Engineer: The target is a halobacterial output domain-containing protein from Natrarchaeobius: MGPGESTTVTIVQEISDRDGVRPTDLEPPLYEVVDTEALDALFRSSGDDTDTATVRLEFTYRGYTVSVTGPQEVEIEPTRRSAESSSD

The starting nanobody, numbered sequentially rather than by an antibody scheme, is: QVQLVESGGGLVQAGGSLRLSCTASGRISDNYLMAWFRQAPGKEREFLATVVVRNDRTYYMDSVKGRFTISRDKGKNTVYLQMDSLKPEDTAVYYCTAIYRRPTSETYWGQGTQVTVSS

Predicted structure:
């Protein structure tokens, strides 16, 4: 799997940017939370097939809820109500 | 070349359980994932669960966590989906898949088995 096409790389880049750390310095590493090769394989098979299948995964990583719906379609939110919906 | 055959589908009352089986006719190496997908009428086929053959790690779609369990029998090239606490919205054709981890390989699909959950 080349860089830049990987769902795994997208997740690592997004979270490292948000946390202000280098991707190689994320703790725990993403592969301890999810099998990154399996994740990439699932989304590769759904993204390139004309007979499309939907793959949707959600997991928690470094206090974020990571929702993946496509090869580079990643939504990342704080897991809890850390950002209160009601504000003054 | 891998052929996959699902079995164990059927009609069940809401709250009930079913166990699906999928047997592979070809060699399944450690470089495969085995997975279950389903397709309800009028909807896209959707991922449910996968098991990584190399290390037996499992991953589930959130809506089925705690109700569905994927497992496999290493000696028989068989993967199972135990479905508990079934709901009418689980009604679908359930497909077994074998997905090769390298990017140049094909995904194999079974013919599907119907699961119908009546209220």

Where is the site?

Analyst: It spans the target's helical region around Ala38 and Leu42, adjoining loops, and a strand including Val55 to Glu58. Every structure and binding effect here is computed, not measured.

Engineer: Is binding diminished with Y59W and T104P?

Analyst: No, it is predicted to be greatly enhanced. The start has no reliable pose, but now Trp59 in CDR2 lies against target Val34, Asp35, Ala38, Leu39 and Leu57. Pro104 in CDR3 makes no lasting contact. The broad indole plausibly suits this mostly hydrophobic patch, though the mutations are not separated. Both carry forward in the incumbent, our best design so far.

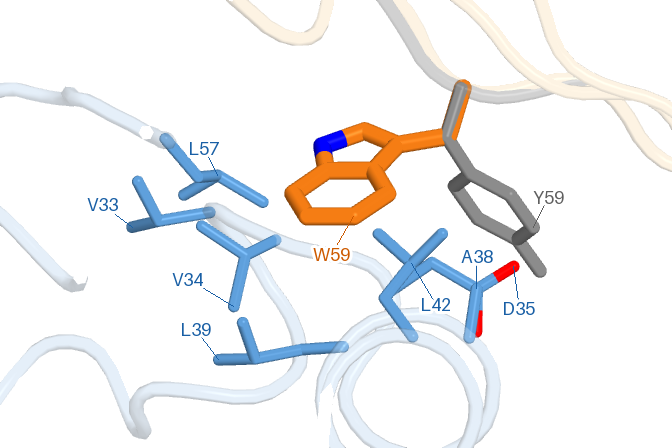
Y59W overlaid near target Val34, Leu39 and Leu57, with the old side chain gray, the new orange and the target blue. These views use one predicted model apiece and draw its polar contacts as dashes; the text goes by what most predictions agree on, which may be fewer bonds.

Engineer: What do W59F, S105T and Y108L do to binding?

Analyst: They weaken predicted binding sharply, leaving no dependable pose. In the incumbent's CDR3, Ser105 touches target Arg44 and Tyr108 has no steady partner. Phenylalanine may cover too little of Trp59's patch.

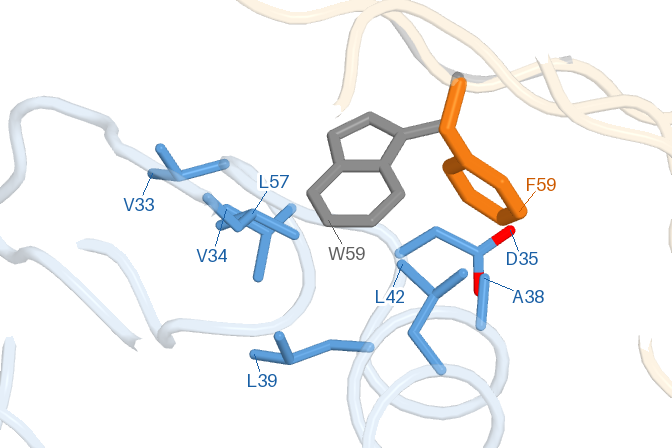
W59F overlaid near target Val34, Leu39 and Leu57.

Engineer: Where does R57M with S105G and T107D land relative to the incumbent?

Analyst: Far below it, with no convincing modelled pose. Arg57 in CDR2 forms salt bridges with target Asp35 and Glu37, which neutral methionine cannot do. Ser105 also loses its side chain, and Thr107, which grazes target Gly47 and Asp48, turns acidic.

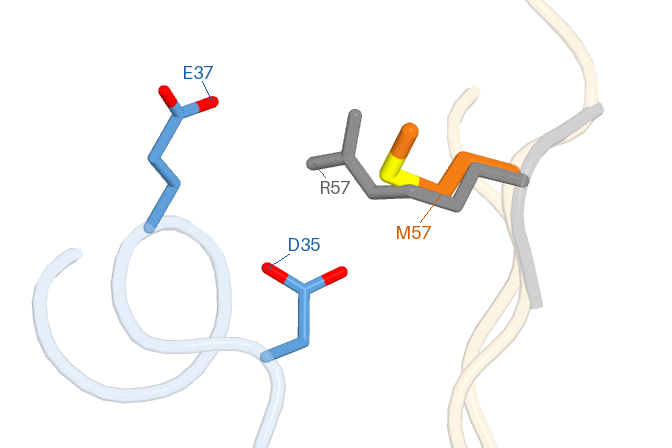
R57M overlaid beside target Asp35 and Glu37.

Engineer: Summarise the binding consequence of I99V, S105R and Y108L.

Analyst: Predicted binding is about unaltered, so the incumbent stays. In CDR3, Ile99 rests on target Ala41 and Leu42, which the shorter valine only brushes. Arg105 still touches target Arg44, Leu108 has no steady partner, and framework Arg45 loses its salt bridge to target Asp51.

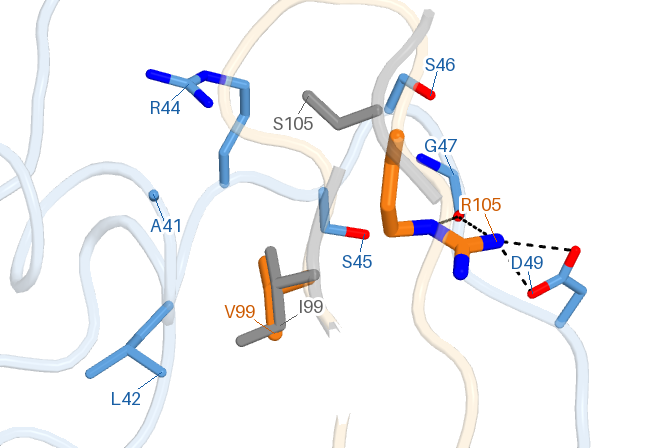
S105R and I99V near target Ala41, Leu42 and Arg44.

Engineer: True or false: with just R57M and S105G, the nanobody binds less well than the incumbent.

Analyst: True, far less well in the prediction, again without a reliable pose. So the earlier collapse does not require T107D. Losing Arg57's salt bridges is a likely cause, though glycine could also loosen CDR3.

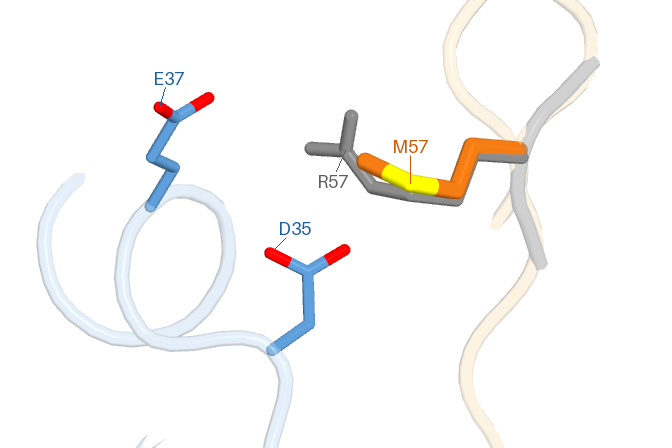
R57M overlaid near target Asp35 and Glu37.

Engineer: Do L33N and T107S make it stick better?

Analyst: No, predicted binding is much worse and the pose is uncertain. Leu33 in CDR1 sits against target Ala38, whose methyl group offers polar asparagine no hydrogen bond. That seems costlier than trimming the peripheral Thr107.

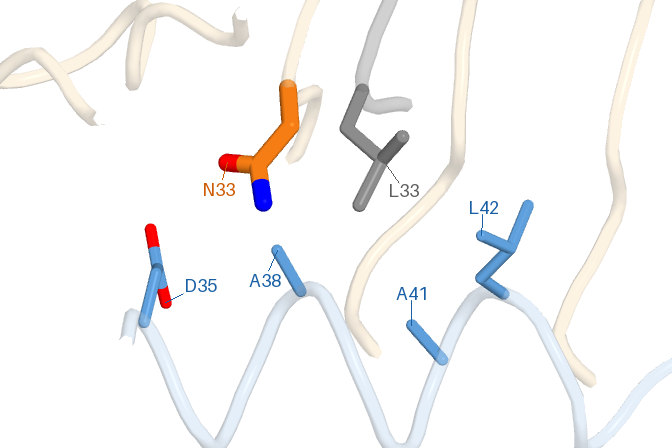
L33N near target Ala38, Ala41 and Leu42.

Engineer: Is binding diminished with R57W, T107M and Y108P?

Analyst: Yes, severely, and the model settles on no pose. Tryptophan cannot replace Arg57's charge pairing with target Asp35 and Glu37. Positions 107 and 108 contribute little contact, but proline could distort the base of CDR3.

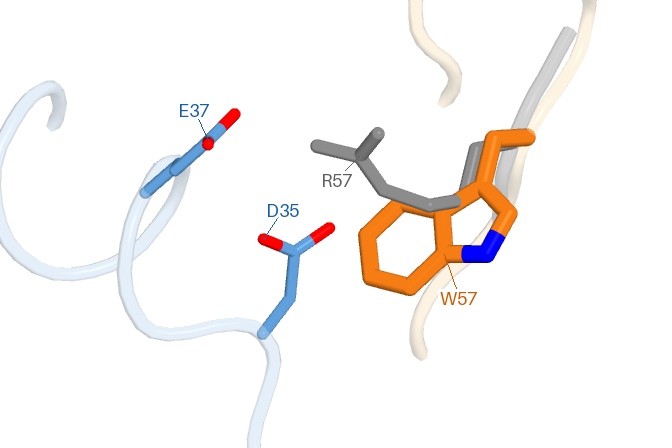
R57W overlaid beside target Asp35 and Glu37.

Engineer: What do S105T and E106Y do?

Analyst: Nothing notable; predicted binding holds steady. Thr105 keeps serine's contact with target Arg44 and adds a hydrogen bond to the target's Ser45 backbone. Tyr106 reaches target Asp48, where glutamate had no steady partner. These extra contacts bring no clear gain, and neither mutation is kept.

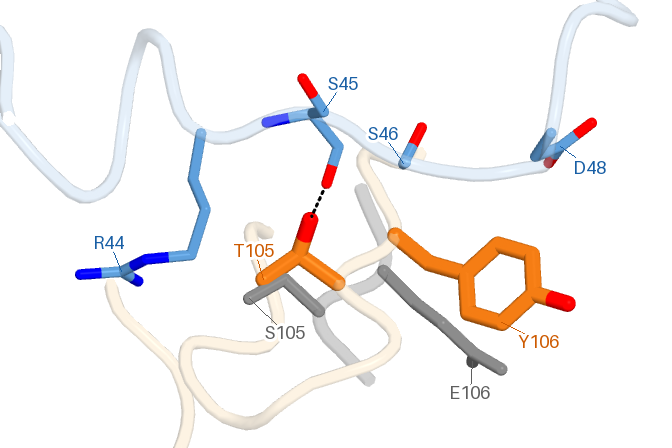
S105T and E106Y near target Arg44, Ser45 and Asp48.

Engineer: Where does W59Y with T107M land?

Analyst: Far below the incumbent, with no trustworthy computed pose. Thr107 hardly meets the target, so suspicion falls on position 59, where tyrosine is smaller and more polar than tryptophan.

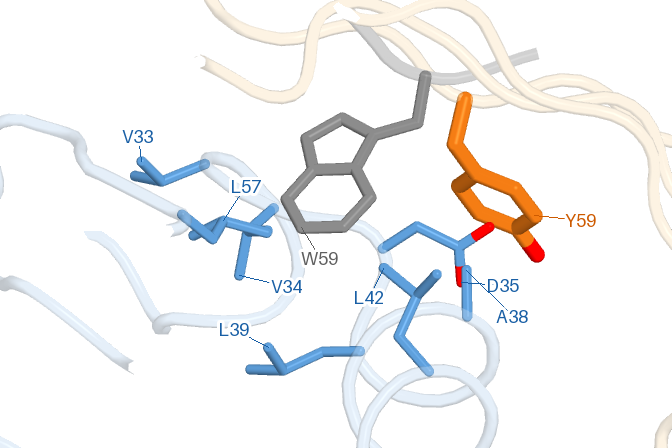
W59Y near target Val34, Leu39 and Leu57.

Engineer: Summarise the effect of R57G and R101F.

Analyst: Greatly reduced predicted binding, with no settled pose. Arg101 in CDR3 pairs with target Glu37 and lies against target Ala41. Removing it alongside Arg57 strips both positive partners from that glutamate.

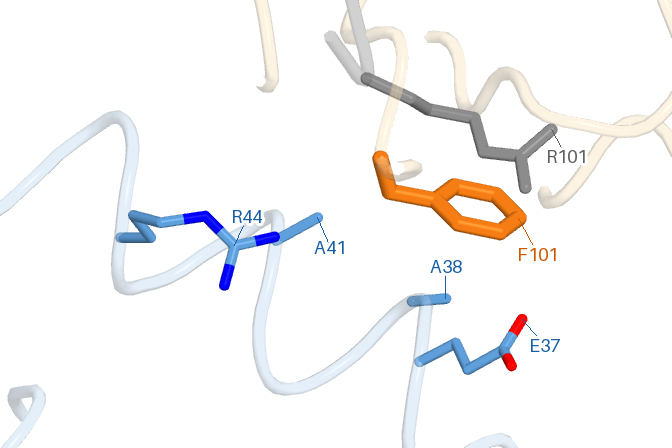
R101F near target Glu37, Ala41 and Arg44.

Engineer: True or false: R57P with S105A binds less well than the incumbent.

Analyst: True, by a wide predicted margin. Ala105 still touches target Arg44, whereas Pro57 gives up both salt bridges and holds no contact. Framework Arg45 also leaves target Ala53. This again points toward position 57.

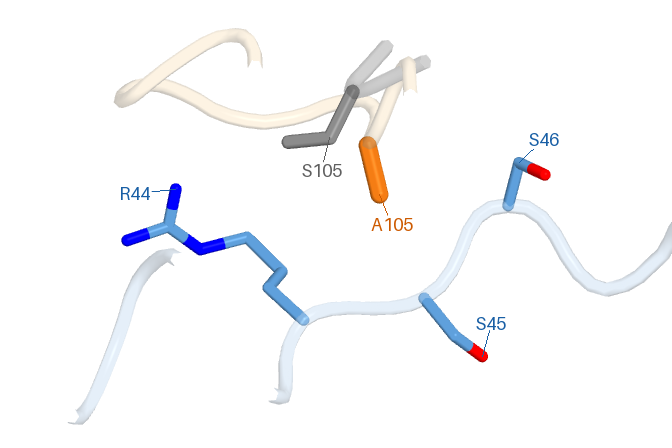
S105A near target Arg44, Ser45 and Ser46.

Engineer: Do T50F and E106L improve binding?

Analyst: No, predicted binding is worse. In CDR2, Thr50 only skims target Ala38, while Phe50 presses on it and on target Asp35. Leu106 has no steady partner. Trp59 gains a hydrogen bond to the target's Val33 backbone and contact with target Phe59, and framework Met61 reaches target Glu58. But Trp59 leaves Asp35 and Arg57 loses both salt bridges, suggesting that the added bulk displaces more valuable contacts.

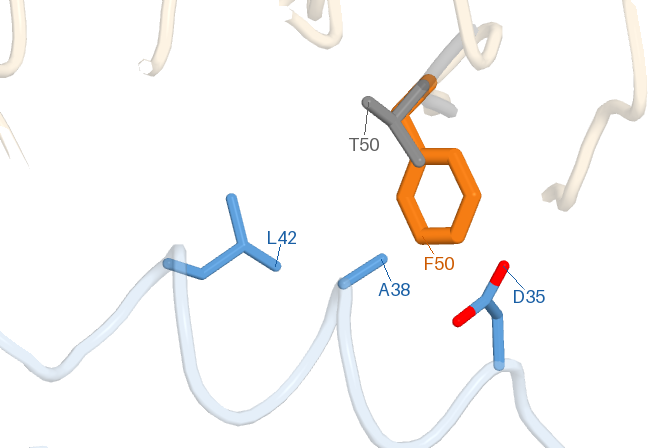
T50F near target Asp35, Ala38 and Leu42.

Engineer: Is binding diminished with I99R and E106V?

Analyst: Yes, heavily, with no reliable predicted pose. Glu106 has no steady contact to lose, while arginine replaces Ile99 against target Ala41 and Leu42. A long, charged side chain probably fits poorly on that nonpolar surface.

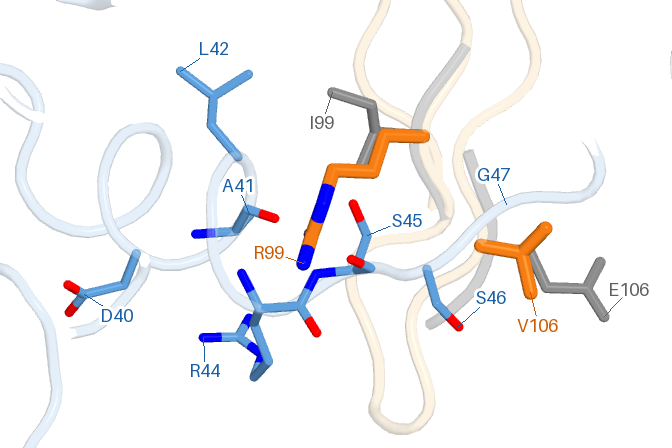
I99R and E106V overlaid near target Ala41, Leu42 and Arg44.

Engineer: What do W59Y, T107Q and Y108K do?

Analyst: They weaken predicted binding drastically, and no clear pose emerges. The CDR3 mutations affect residues with little target contact, so surrendering Trp59's broad packing is the likelier explanation.

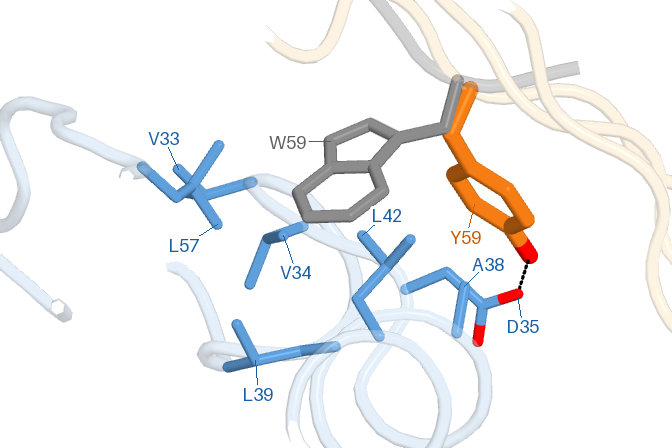
W59Y near target Val34, Ala38 and Leu57.

Engineer: Where does L33M with P103R land?

Analyst: Above the incumbent in the prediction, and it takes over. Leucine's contact is with target Ala38; flexible Met33 also reaches target Ala41 and Leu42. In CDR3, Pro103 has no steady partner, while Arg103 touches target Arg44, bringing like charges together. Framework Arg45 loses its salt bridge to target Asp51. The wider hydrophobic coverage may outweigh those costs.

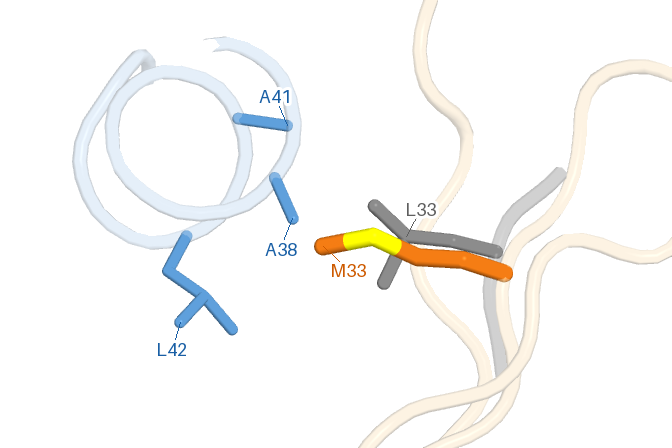
L33M near target Ala38, Ala41 and Leu42.

Engineer: Summarise the consequence of Y100H, R101D and T107N.

Analyst: Enhanced predicted binding, and all three carry forward. His100 brushes target Ala41, where tyrosine had no steady contact. In the design it replaces, Arg101 makes a backbone hydrogen bond to target Arg44, and Asp101 keeps it. Position 107 stays unengaged. Ile99 gains packing on target Ala41, Pro104 settles on target Arg44 and Ser46, and Arg103 leaves Arg44. Less positive charge near that arginine may help, though no single mutation can take the credit.

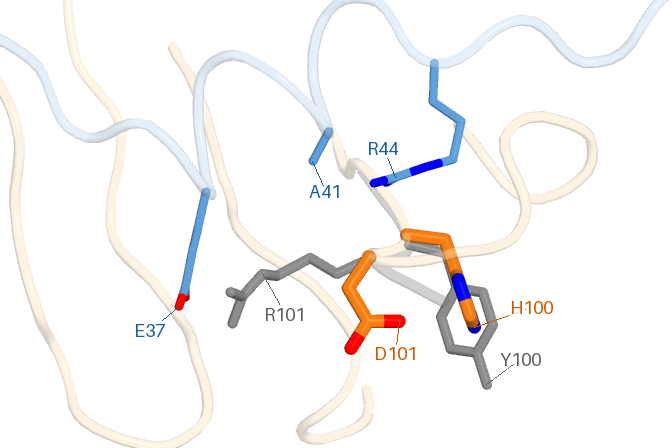
R101D and Y100H near target Glu37, Ala41 and Arg44.

Engineer: True or false: D101A with R102G binds less well than the new incumbent.

Analyst: True; predicted binding falls steeply and the pose becomes unreliable. Asp101's bond to target Arg44 involves backbone, and Arg102 only grazes that residue, so contacts alone hardly explain it. Glycine may make CDR3 too flexible.

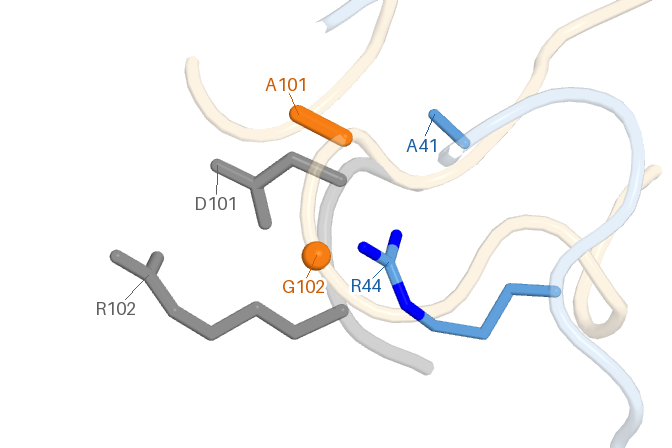
D101A and R102G overlaid near target Ala41 and Arg44.

Engineer: Do W59Y and P104L make it stick better?

Analyst: No, predicted binding is far worse, with no credible pose. This gives up Trp59's packing along with the rigid proline resting on target Arg44 and Ser46. Either loss could matter.

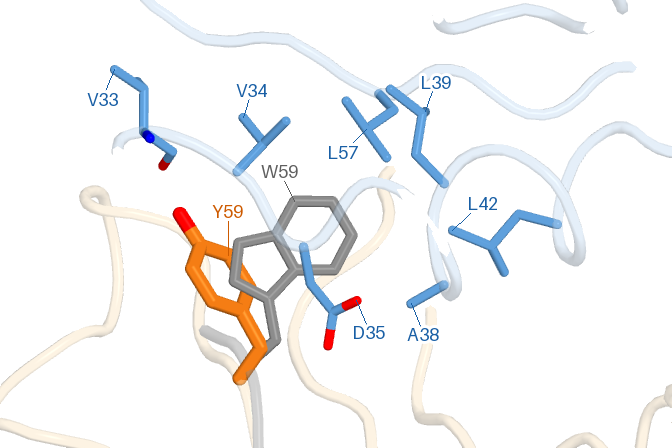
W59Y overlaid near target Val34, Leu39 and Leu57.

Engineer: Which design is best overall?

Analyst: The one carrying L33M, Y59W, Y100H, R101D, P103R, T104P and T107N. It is predicted to bind far better than the start, with moderate confidence in the interface: QVQLVESGGGLVQAGGSLRLSCTASGRISDNYMMAWFRQAPGKEREFLATVVVRNDRTWYMDSVKGRFTISRDKGKNTVYLQMDSLKPEDTAVYYCTAIHDRRPSENYWGQGTQVTVSS

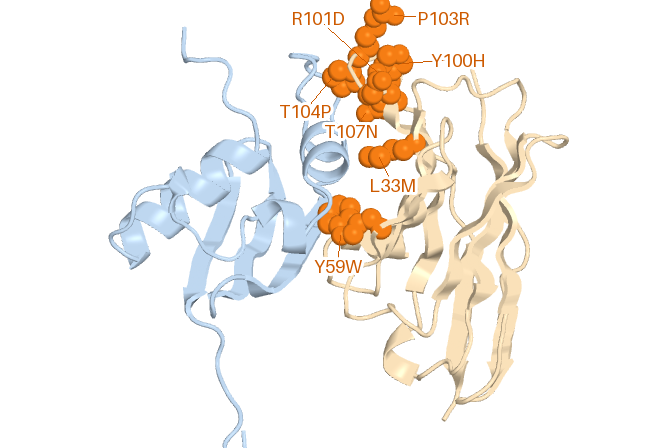
The final complex, with the target pale blue, the binder pale orange and mutated side chains as orange spheres.

Engineer: What does this target want from a binder?

Analyst: The predictions favor tryptophan at binder position 59, covering the hydrophobic patch, and arginine at 57, pairing with target Asp35 and Glu37. Every design replacing either fares far worse, though always alongside other mutations. They also favor nonpolar Met33 and Ile99 around target Ala38, Ala41 and Leu42, and a CDR3 meeting target Arg44 through Asp101 and Pro104.

The unchanged framework holds the target's strand. Binder Glu44 forms a salt bridge with target Arg56, binder Arg45 and Phe47 hydrogen-bond to its backbone, and binder Phe37, Phe47, Met61 and Trp109 cover target Val55 or Leu57.

Binder positions 105 to 108 accept some substitutions, but extra contacts there show no clear benefit. The predictions argue against smaller aromatics at 59, uncharged residues at 57, polar or charged side chains at 33 and 99, and bulk at 50 that disturbs the salt bridges.